The starting design is a 114-residue nanobody set against a TusE/DsrC/DsvC family sulfur relay protein from Pseudomonadota. Every structure and binding effect described here is predicted by computation, not measured.

Target sequence: MARRDRIPPDSGGARTMRQDDIREVLHEAEDPEDRGLLARLNEVEECDSDEMCRRAAEDGLELTDEHLEVLCFLRKHYVRHGPARSATELTRLLSRQFAERGGRRYLYNLFPRGPILQASWIAGVPLPEGTVDLSFGSVH

Starting nanobody sequence: QVQLVETGGGLVQPGGSLRLSCTASGFTFSYEFMTWYRQAPGKQRELVAVIVTDDGITNYTDSVRGRFTISRDNTKNMVYLQMNSLKPEDTAVYYCNVLFNGSWGQGTQVTVSS

In silico complex, binder last:
């Protein structure tokens, strides 16, 4: 099976392969129907655009198209891939995705309370586990 | 503003098939997740199927898995739902949508009845 998708059809998890093949391998190797995808989509859809606006308003934010672009990316990434493994990983992901806009500086301008904490809350996606570690004494 | 038009519904006997179509236009954001929902009379709208348009990854609620197939034509911004082995409990108005858009089309009625 050596095509331009020479990655084994339906493989995933491997990070040492060629960059352009990694995404295809990850999705196709694990399970053609990710069991959690629908559950995560339902979870995100419970936070509709009216709810996102209400959450933003609690922090004094008025959502612009630029905010919505970041929020949409977070929602899509969560639905597709599940929760990020750490706040550091999610920060790196966002900074890379929005590098042309200014990366981390751009993200903090949009979400002053922190692009991980504030944007995840507004977008209705769960925070990475390490994000709330300091707020509670019992840790798994 | 997103505009969604669903077509292809109709009356069909149990065991029959229908193919629904959805045209999406006017997007402010990416169309990377396209979905089908359905709403039976007096029930909440429920998610039926999703397609991730970049990768072609699909998923389905358990009650339709193996019977329904979602697909997309990326060149036309269209999404389809092929419904086979239809059952009376599939009777509903079917809607397509995109991930975080709050706008809905009028839907297309599917009625499965003897």
């Amino acid at each position: 099976m050596a095509r331009r998708d020479r990655i084994p059809p339906d493989s995933g998890g491997a990070r040492t392969m060629r960059q352009d093949d990694i995404r295809e391998v990850l999705h196709e190797a694990e399970d053609p129907e990710d069991r959690g995808l629908l559950a995560r989509l339902n979870e995100v859809e419970e936070c509709d655009s009216d709810e996102m606006c209400r959450r933003a308003a609690e922090d004094g934010l008025e959502l612009t198209d630029e905010h919505l672009e970041v929020l949409c990316f977070l929602r899509k990434h969560y639905v597709r891939h599940g929760p990020a493994r750490s706040a550091t990983e999610l920060t790196r992901l966002l900074s890379r995705q929005f590098a042309e806009r200014g990366g981390r500086r751009y993200l903090y301008n949009l979400f002053p309370r922190g692009p991980i904490l504030q944007a995840s809350w507004i977008a209705g996606v769960p925070l990475p586990e390490g994000t709330v570690d300091l707020s509670f004494g019992s840790v798994h | 503003q997103v505009q969604l038009v669903e077509t292809g519904g109709g009356l069909v006997q149990p065991g029959g098939s229908l193919r629904l179509s959805c045209t999406a236009s006017g997007f402010t954001f990416s169309y990377e997740f396209m979905t089908w929902y359905r709403q039976a009379p007096g029930k909440q709208r429920e998610l039926v199927a999703v397609i991730v348009t970049d990768d072609g990854i699909t998923n389905y609620t358990d009650s339709v898995r193996g019977r329904f197939t979602i697909s997309r034509d990326n060149t036309k911004n269209m999404v389809y739902l092929q419904m086979n082995s239809l059952k009376p409990e599939d009777t509903a108005v079917y809607y397509c949508n995109v991930l975080f858009n709050g706008s809905w089309g009028q839907g297309t009625q599917v009625t499965v009845s003897s």

Numbering is sequential along each chain, not by an antibody scheme. In the binder's CDR1, Phe29 meets target Leu68, Glu32 meets target Lys76, and Phe33 lies across target Lys76 and Val79. Binder Leu47, Val50 and Asn59 cover target Leu38 and Leu41, while binder Asp55 forms a salt bridge with target Arg80. From CDR3, Leu99 reaches target Glu45 and Arg75, and Phe100 reaches target Met52 and Cys72. This design is the initial running best, and each change is made on the running best of the moment.

The first design carries p.Ser30Pro, at a CDR1 serine with no lasting target contact. Binding after p.Ser30Pro is predicted to be about the same, and the change is set aside. The binder repositions and the proline rests against target Cys72, a contact that apparently adds little.

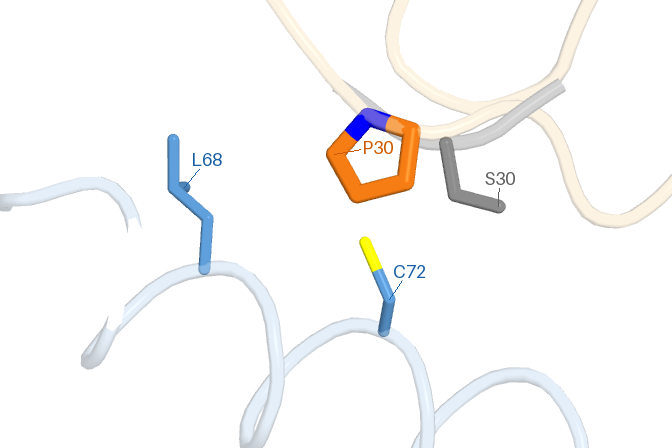
Binder p.Ser30Pro near target Leu68 and Cys72, with the old binder laid onto the new pose; close-ups show the old side chain gray, the new one orange and target residues blue. These views use one predicted model apiece and draw its polar contacts as dashes; the text counts only contacts that most of the models share.

In CDR3, p.Leu99Ile alters the leucine lying against target Glu45 and Arg75. On the matter of p.Leu99Ile, predicted binding suffers, so leucine stays. The variant cannot be placed reliably. Isoleucine branches closer to the backbone, which may fit this loop less easily.

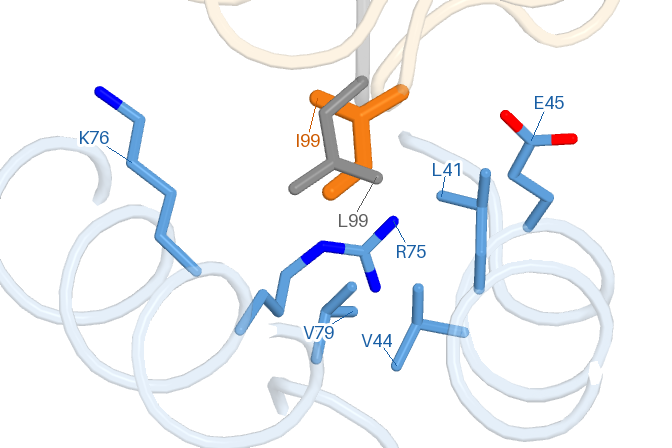
Binder p.Leu99Ile with target Leu41, Val44, Glu45, Arg75, Lys76 and Val79.

The change p.Phe33Ala removes the CDR1 ring that covers target Lys76 and Val79. It leaves the binder's predicted hold, versus the running best, far looser, and is dropped. No dependable pose emerges. Alanine probably loses the ring's nonpolar contact while offering nothing in exchange.

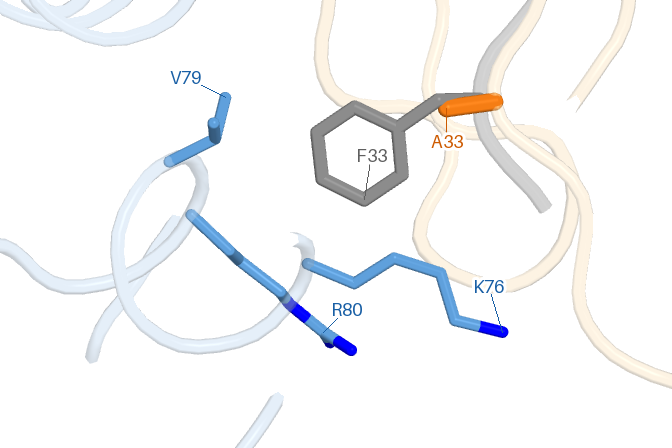
Binder p.Phe33Ala, laid onto the earlier pose, with target Lys76, Val79 and Arg80.

In CDR2, p.Val50Trp enlarges a residue that touches target Leu41. Binding after p.Val50Trp is computed to be much weaker, and valine remains. The binder's placement becomes uncertain, plausibly because an indole ring needs more room than the target's leucines allow.

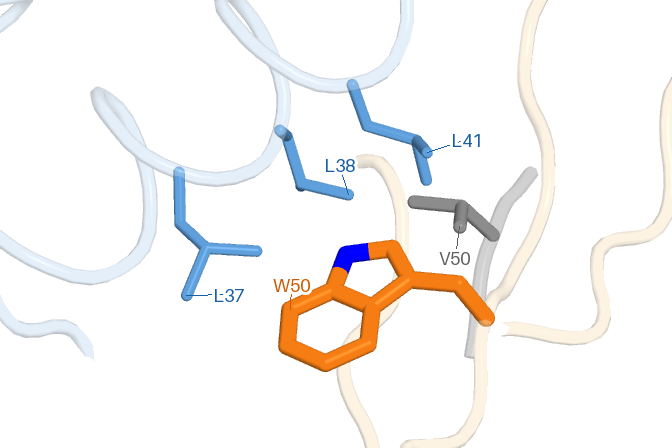
Binder p.Val50Trp with target Leu37, Leu38 and Leu41.

The design p.Ser30Thr/p.Leu99Ile changes both the unengaged CDR1 serine and the CDR3 leucine beside target Glu45 and Arg75. For this pair, predicted binding is essentially unaffected, and the running best stands. In an altered pose, binder Ile99 contacts target Leu41, Val44, Arg75, Lys76 and Val79, and its backbone hydrogen-bonds to that arginine. Binder Thr30 grazes target Cys72, which binder Phe29 now also meets. Threonine seems to offset the cost of isoleucine alone, though so light a contact does not explain how.

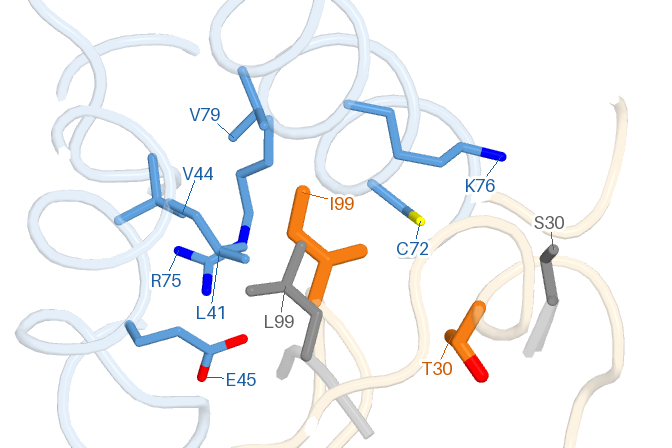
Binder p.Ser30Thr/p.Leu99Ile with target Leu41, Val44, Glu45, Cys72 and Arg75.

Next, p.Thr35Trp replaces a CDR1 threonine that only brushes target Leu41. It leaves the modelled hold looser and is not retained. The complex has no trustworthy arrangement, and, as at binder position 50, tryptophan may crowd the target's surface.

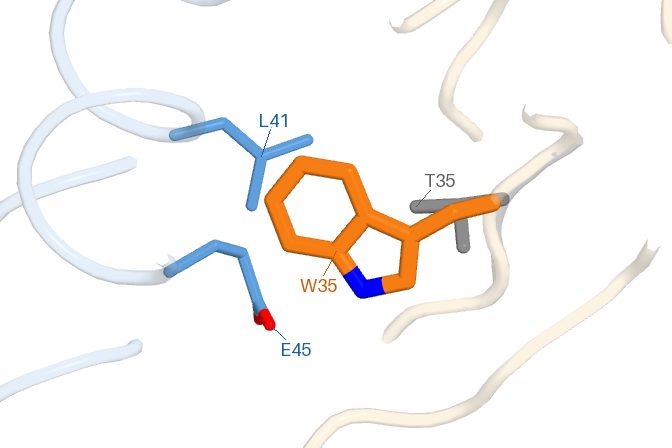
Binder p.Thr35Trp, laid onto the earlier pose, with target Leu41 and Glu45.

The pair p.Phe33Tyr/p.Asn59Leu alters the ring over target Lys76 and Val79, and the CDR2 asparagine that touches target Leu38 and hydrogen-bonds to the backbone of target Asp34. Binding after these changes is expected to be about the same, so neither is kept. With the binder resettled, Tyr33 still meets target Lys76 and hydrogen-bonds to target Arg80, while Leu59 touches target Asp34 and Leu38 without a hydrogen bond. Binder Tyr37 gains target Glu45, and binder Leu47 loses target Leu41. Gains and losses may cancel, but the two changes cannot be judged separately.

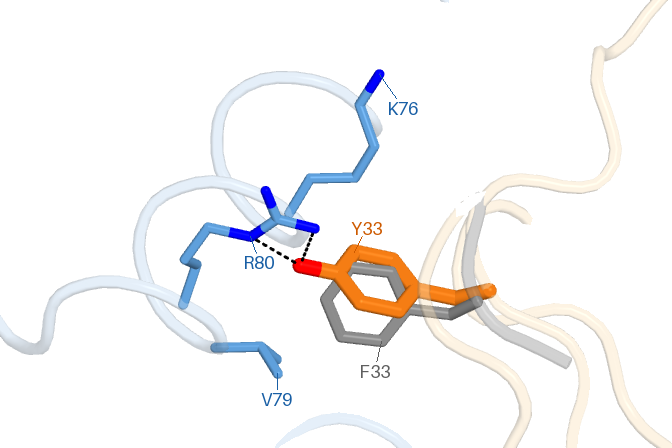
Binder p.Phe33Tyr with target Lys76, Val79 and Arg80.

In CDR2, p.Val52Thr puts a hydroxyl in place of a methyl on a residue at the fringe of target Arg80. Here predicted binding improves, and this design becomes the running best. Binder Thr52 now sits against that arginine, and the nanobody moves so that its Ile57 meets target Pro32, Glu33 and Asp34. Binder Phe29, Glu32 and Phe100 let go of target Leu68, Lys76 and Cys72, respectively. A polar side chain may suit the charged neighbor better, and the new seating along the target loop probably contributes.

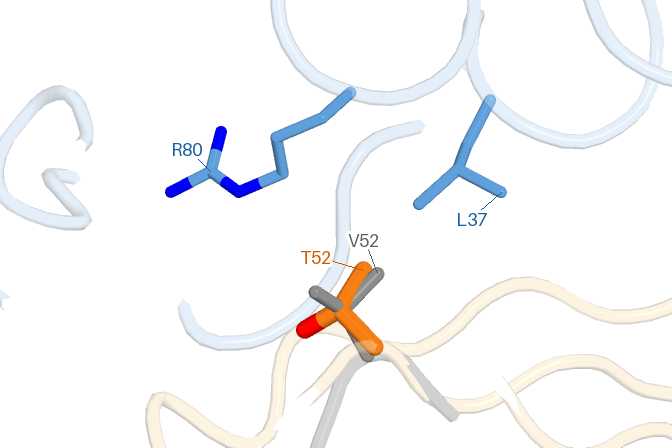
Binder p.Val52Thr with target Leu37 and Arg80, the old binder laid onto the new pose.

The design p.Tyr31Ser/p.Asn59Ser shortens two side chains. Binder Tyr31 skims target Lys76, while binder Asn59 now hydrogen-bonds to the backbone of target Asp34 and Arg35 and touches both, along with Leu37 and Leu38. The pair leaves the predicted hold tighter, and both changes join Thr52 in the running best. Binder Ser31 stays marginal, and binder Ile57 loses target Glu33. Binder Ser59 hydrogen-bonds to the backbone of target Asp34 and Leu38 while still touching both leucines. A short hydroxyl side chain may nestle well where this loop enters a helix, but the credit belongs to the pair.

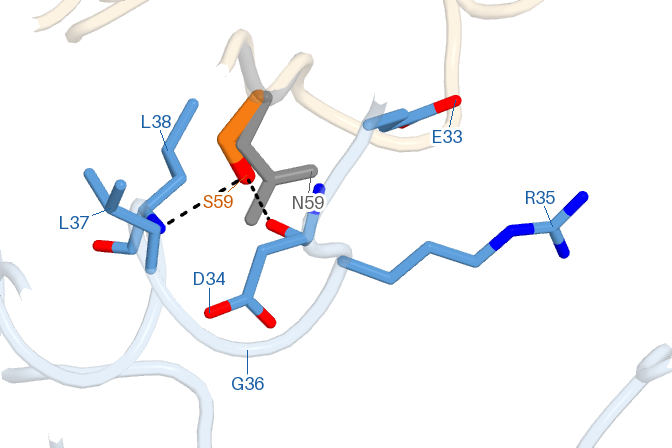
Binder p.Asn59Ser beside target Glu33 through Leu38, the old binder laid onto the new pose.

In CDR3, p.Phe100Trp enlarges the ring that now lies among target Val44, Glu45, Arg75 and Lys76. Binding after p.Phe100Trp is modelled as about the same, and phenylalanine stays. Tryptophan keeps these partners and adds target Leu41, suggesting that the site accepts a larger ring without rewarding it.

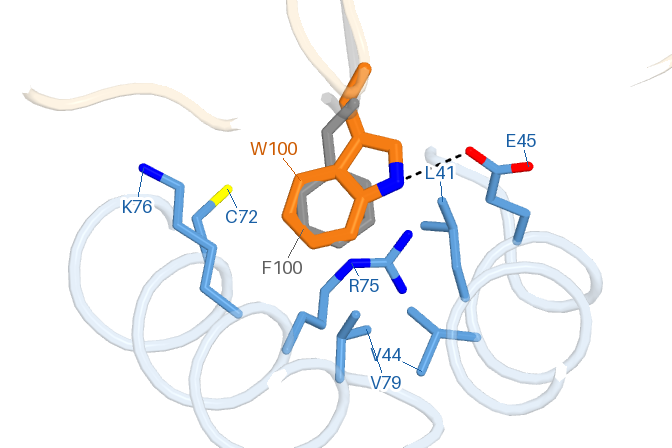
Binder p.Phe100Trp with target Leu41, Val44, Glu45, Arg75 and Lys76.

The change p.Phe33Asp makes an acid of the CDR1 residue now resting on target Val79 and Arg80. On the matter of p.Phe33Asp, predicted binding is largely unaffected, and the running best is unchanged. The aspartate forms a salt bridge with target Arg80. Binder Tyr37 and Phe100 gain target Glu45 and Leu41, respectively, while binder Ile57 loses target Pro32. Charge pairing may make up for the missing ring, as alanine could not.

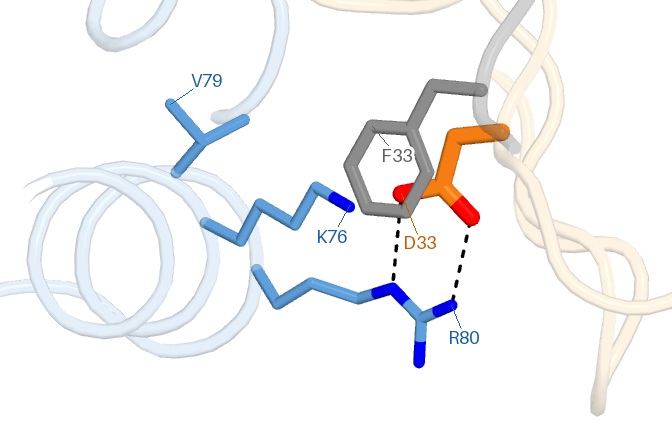
Binder p.Phe33Asp with target Lys76, Val79 and Arg80.

With p.Ser59Val, CDR2 gives up the hydroxyl bonded to the backbone of target Asp34 and Leu38. This leaves the computed hold far looser, so serine is kept. Valine touches target Asp34, Leu37 and Leu38 but makes no hydrogen bonds. The nanobody moves, parting its Val50 from both target leucines and its Ile57 from target Pro32. The lost bonds probably matter, although leucine passed here in an earlier pose alongside another change, so valine's branching near the backbone may also count.

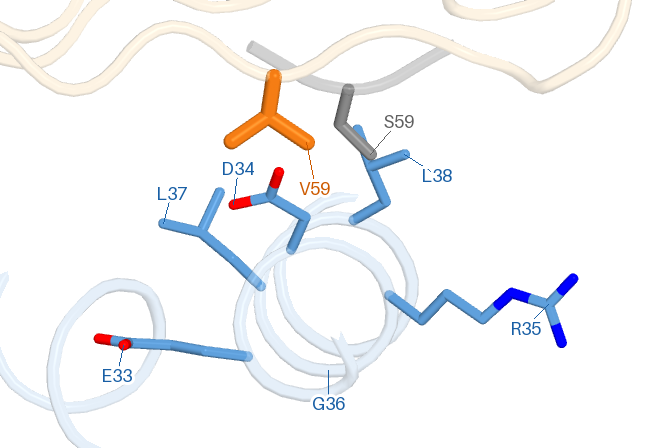
Binder p.Ser59Val beside target Glu33 through Leu38.

Back in CDR3, p.Leu99His replaces a leucine whose partner is now target Leu41. Binding after p.Leu99His is predicted to be about the same, and the change is not adopted. Histidine lies against target Arg75 and hydrogen-bonds to it. Binder Tyr37 gains contact with target Glu45, while binder Phe100 loses target Val44, in what looks like an even trade.

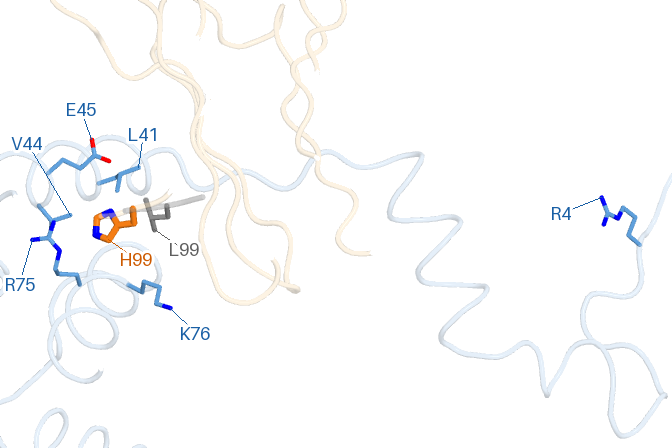
Binder p.Leu99His with target Leu41, Val44, Glu45, Arg75 and Lys76.

At the same position, p.Leu99Ala trims the side chain touching target Leu41 to a methyl. With this change, expected binding improves, and alanine enters the running best. It only grazes target Leu41 and Glu45, but neighboring binder Phe100 now reaches that leucine and makes a backbone hydrogen bond to that glutamate, which loses its hydrogen bond with binder Tyr37. The small residue probably helps by letting the adjacent ring settle in.

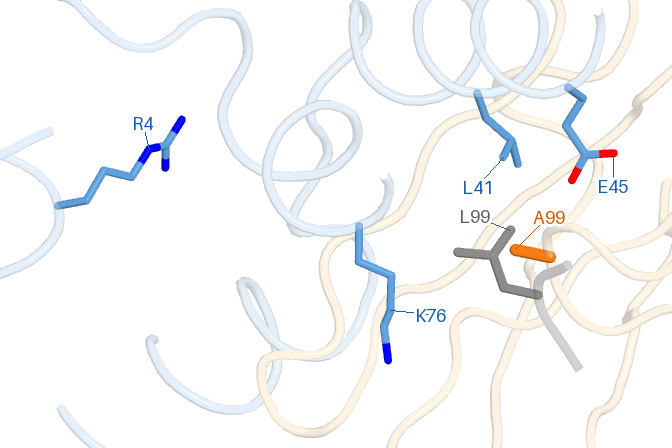
Binder p.Leu99Ala with target Arg4, Leu41, Glu45 and Lys76.

In CDR2, p.Ile57Tyr changes the residue lying on target Asp34 and Leu37. It leaves the predicted hold much as it was, and isoleucine remains. Tyrosine meets target Pro32 and Arg80 instead. Binder Thr58 gains target Asp31, but framework Tyr60 and Arg65 lose contact with target Glu33, so the contacts seem redistributed to no net benefit.

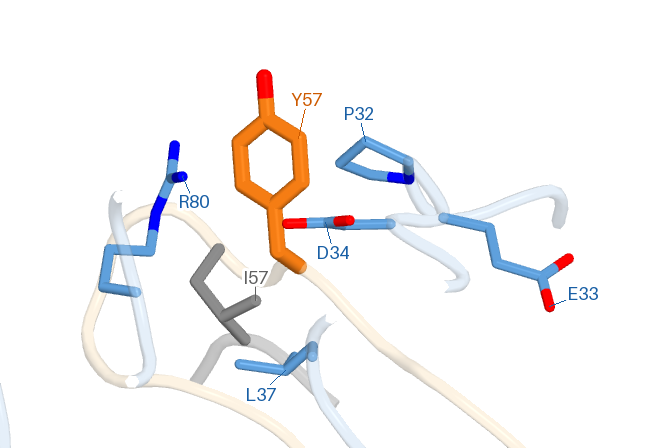
Binder p.Ile57Tyr with target Pro32, Glu33, Asp34, Leu37 and Arg80.

The pair p.Thr52Ser/p.Ser59Lys alters the threonine against target Arg80 and the serine now hydrogen-bonded to the backbone of target Asp34, Arg35 and Leu38. Binding after the pair is computed to be much weaker, and both are discarded. No convincing pose is found. A long, charged lysine may not fit the serine's niche, though losing the threonine's methyl could also contribute.

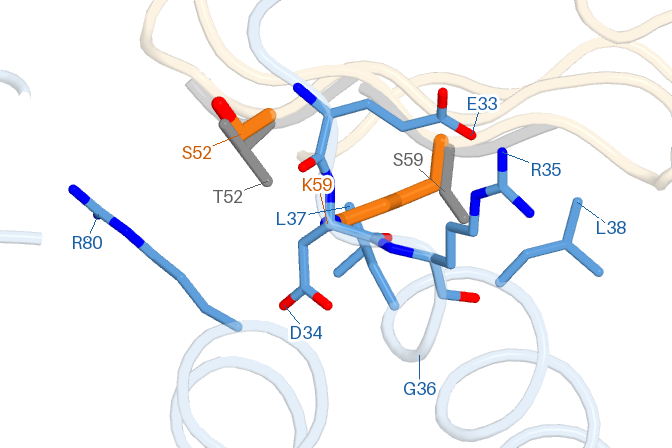
Binder p.Thr52Ser/p.Ser59Lys, laid onto the earlier pose, with target Glu33 through Leu38 and Arg80.

The design p.Phe33Glu/p.Ile57Ser replaces the ring on target Lys76, Val79 and Arg80 and the isoleucine on target Asp34 and Leu37. In this case predicted binding suffers greatly, and the running best stands. The binder's position is left in doubt. Since aspartate is tolerated at binder position 33, negative charge alone is an unlikely cause. Glutamate's extra length or the loss of two nonpolar side chains at once may be responsible.

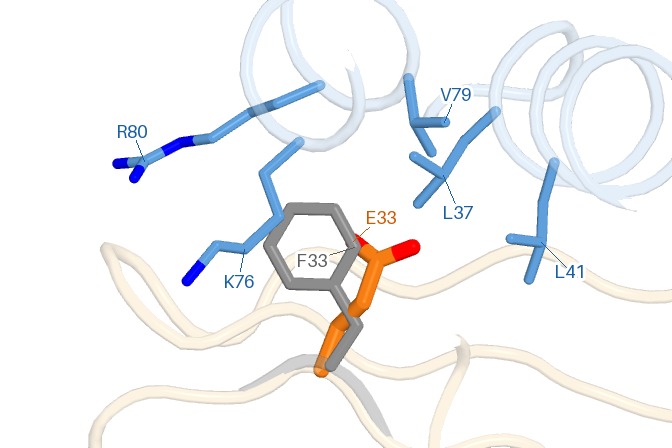
Binder p.Phe33Glu, laid onto the earlier pose, with target Leu37, Leu41, Lys76, Val79 and Arg80.

The change p.Ala99Asn places an amide at the CDR3 position that brushes target Leu41 and Glu45. It leaves the modelled hold looser, so alanine stays. Asparagine only skims target Arg75 and Lys76. Binder Thr35 gains target Leu41 and binder Tyr37 regains its hydrogen bond to target Glu45, but binder Phe100 loses both interactions it acquired with alanine. This supports the inference that position 99 acts largely through its neighbor.

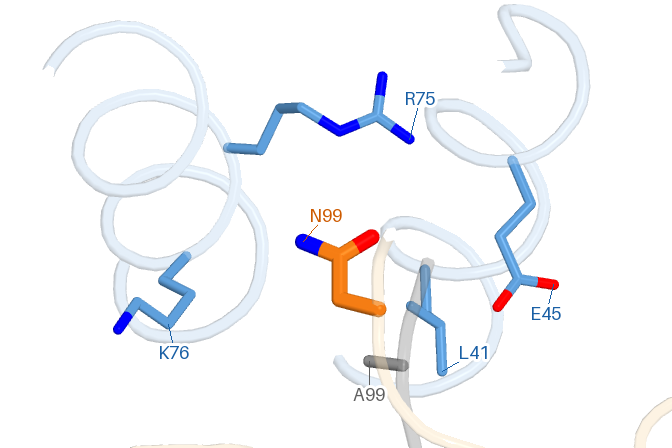
Binder p.Ala99Asn with target Leu41, Glu45, Arg75 and Lys76.

The best design overall is p.Tyr31Ser/p.Val52Thr/p.Asn59Ser/p.Leu99Ala. It is predicted to bind far better than the starting nanobody, and its interface is modelled with confidence.

Final nanobody sequence: QVQLVETGGGLVQPGGSLRLSCTASGFTFSSEFMTWYRQAPGKQRELVAVITTDDGITSYTDSVRGRFTISRDNTKNMVYLQMNSLKPEDTAVYYCNVAFNGSWGQGTQVTVSS

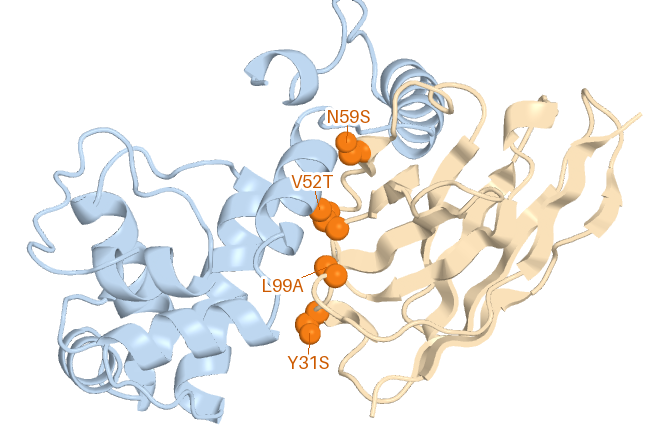
The whole final complex, with the target pale blue, the binder pale orange and side chains that differ from the start as orange spheres.

The predictions favor a binder that covers the target's helical patch of Leu37, Leu38, Leu41 and Val44 with nonpolar side chains and meets its edges with polar ones. Binder Leu47 and Val50 cover the leucines. An aromatic ring at binder position 100 spans target Leu41, Val44, Arg75, Lys76 and Val79, and fares best with alanine at 99. On the basic edge, the backbone of binder Ser31 and the acid of binder Glu32 engage target Lys76, while binder Thr52 and Asp55 engage target Arg80. Binder position 33 is served by phenylalanine, or about equally by an aspartate paired with that arginine.

Along the target loop from Pro32 to Arg35, the predictions favor a small hydrogen-bonding residue, serine, at binder position 59, with isoleucine or tyrosine at 57. Binder Thr58 and Tyr60 add backbone hydrogen bonds there, and binder Arg65 forms a salt bridge with target Glu33. They disfavor tryptophan at binder positions 35 and 50, alanine at 33, valine at 59, and asparagine or an unaccompanied change to isoleucine at 99. They also weigh against the pairs p.Thr52Ser/p.Ser59Lys and p.Phe33Glu/p.Ile57Ser, without showing which member of each carries the cost.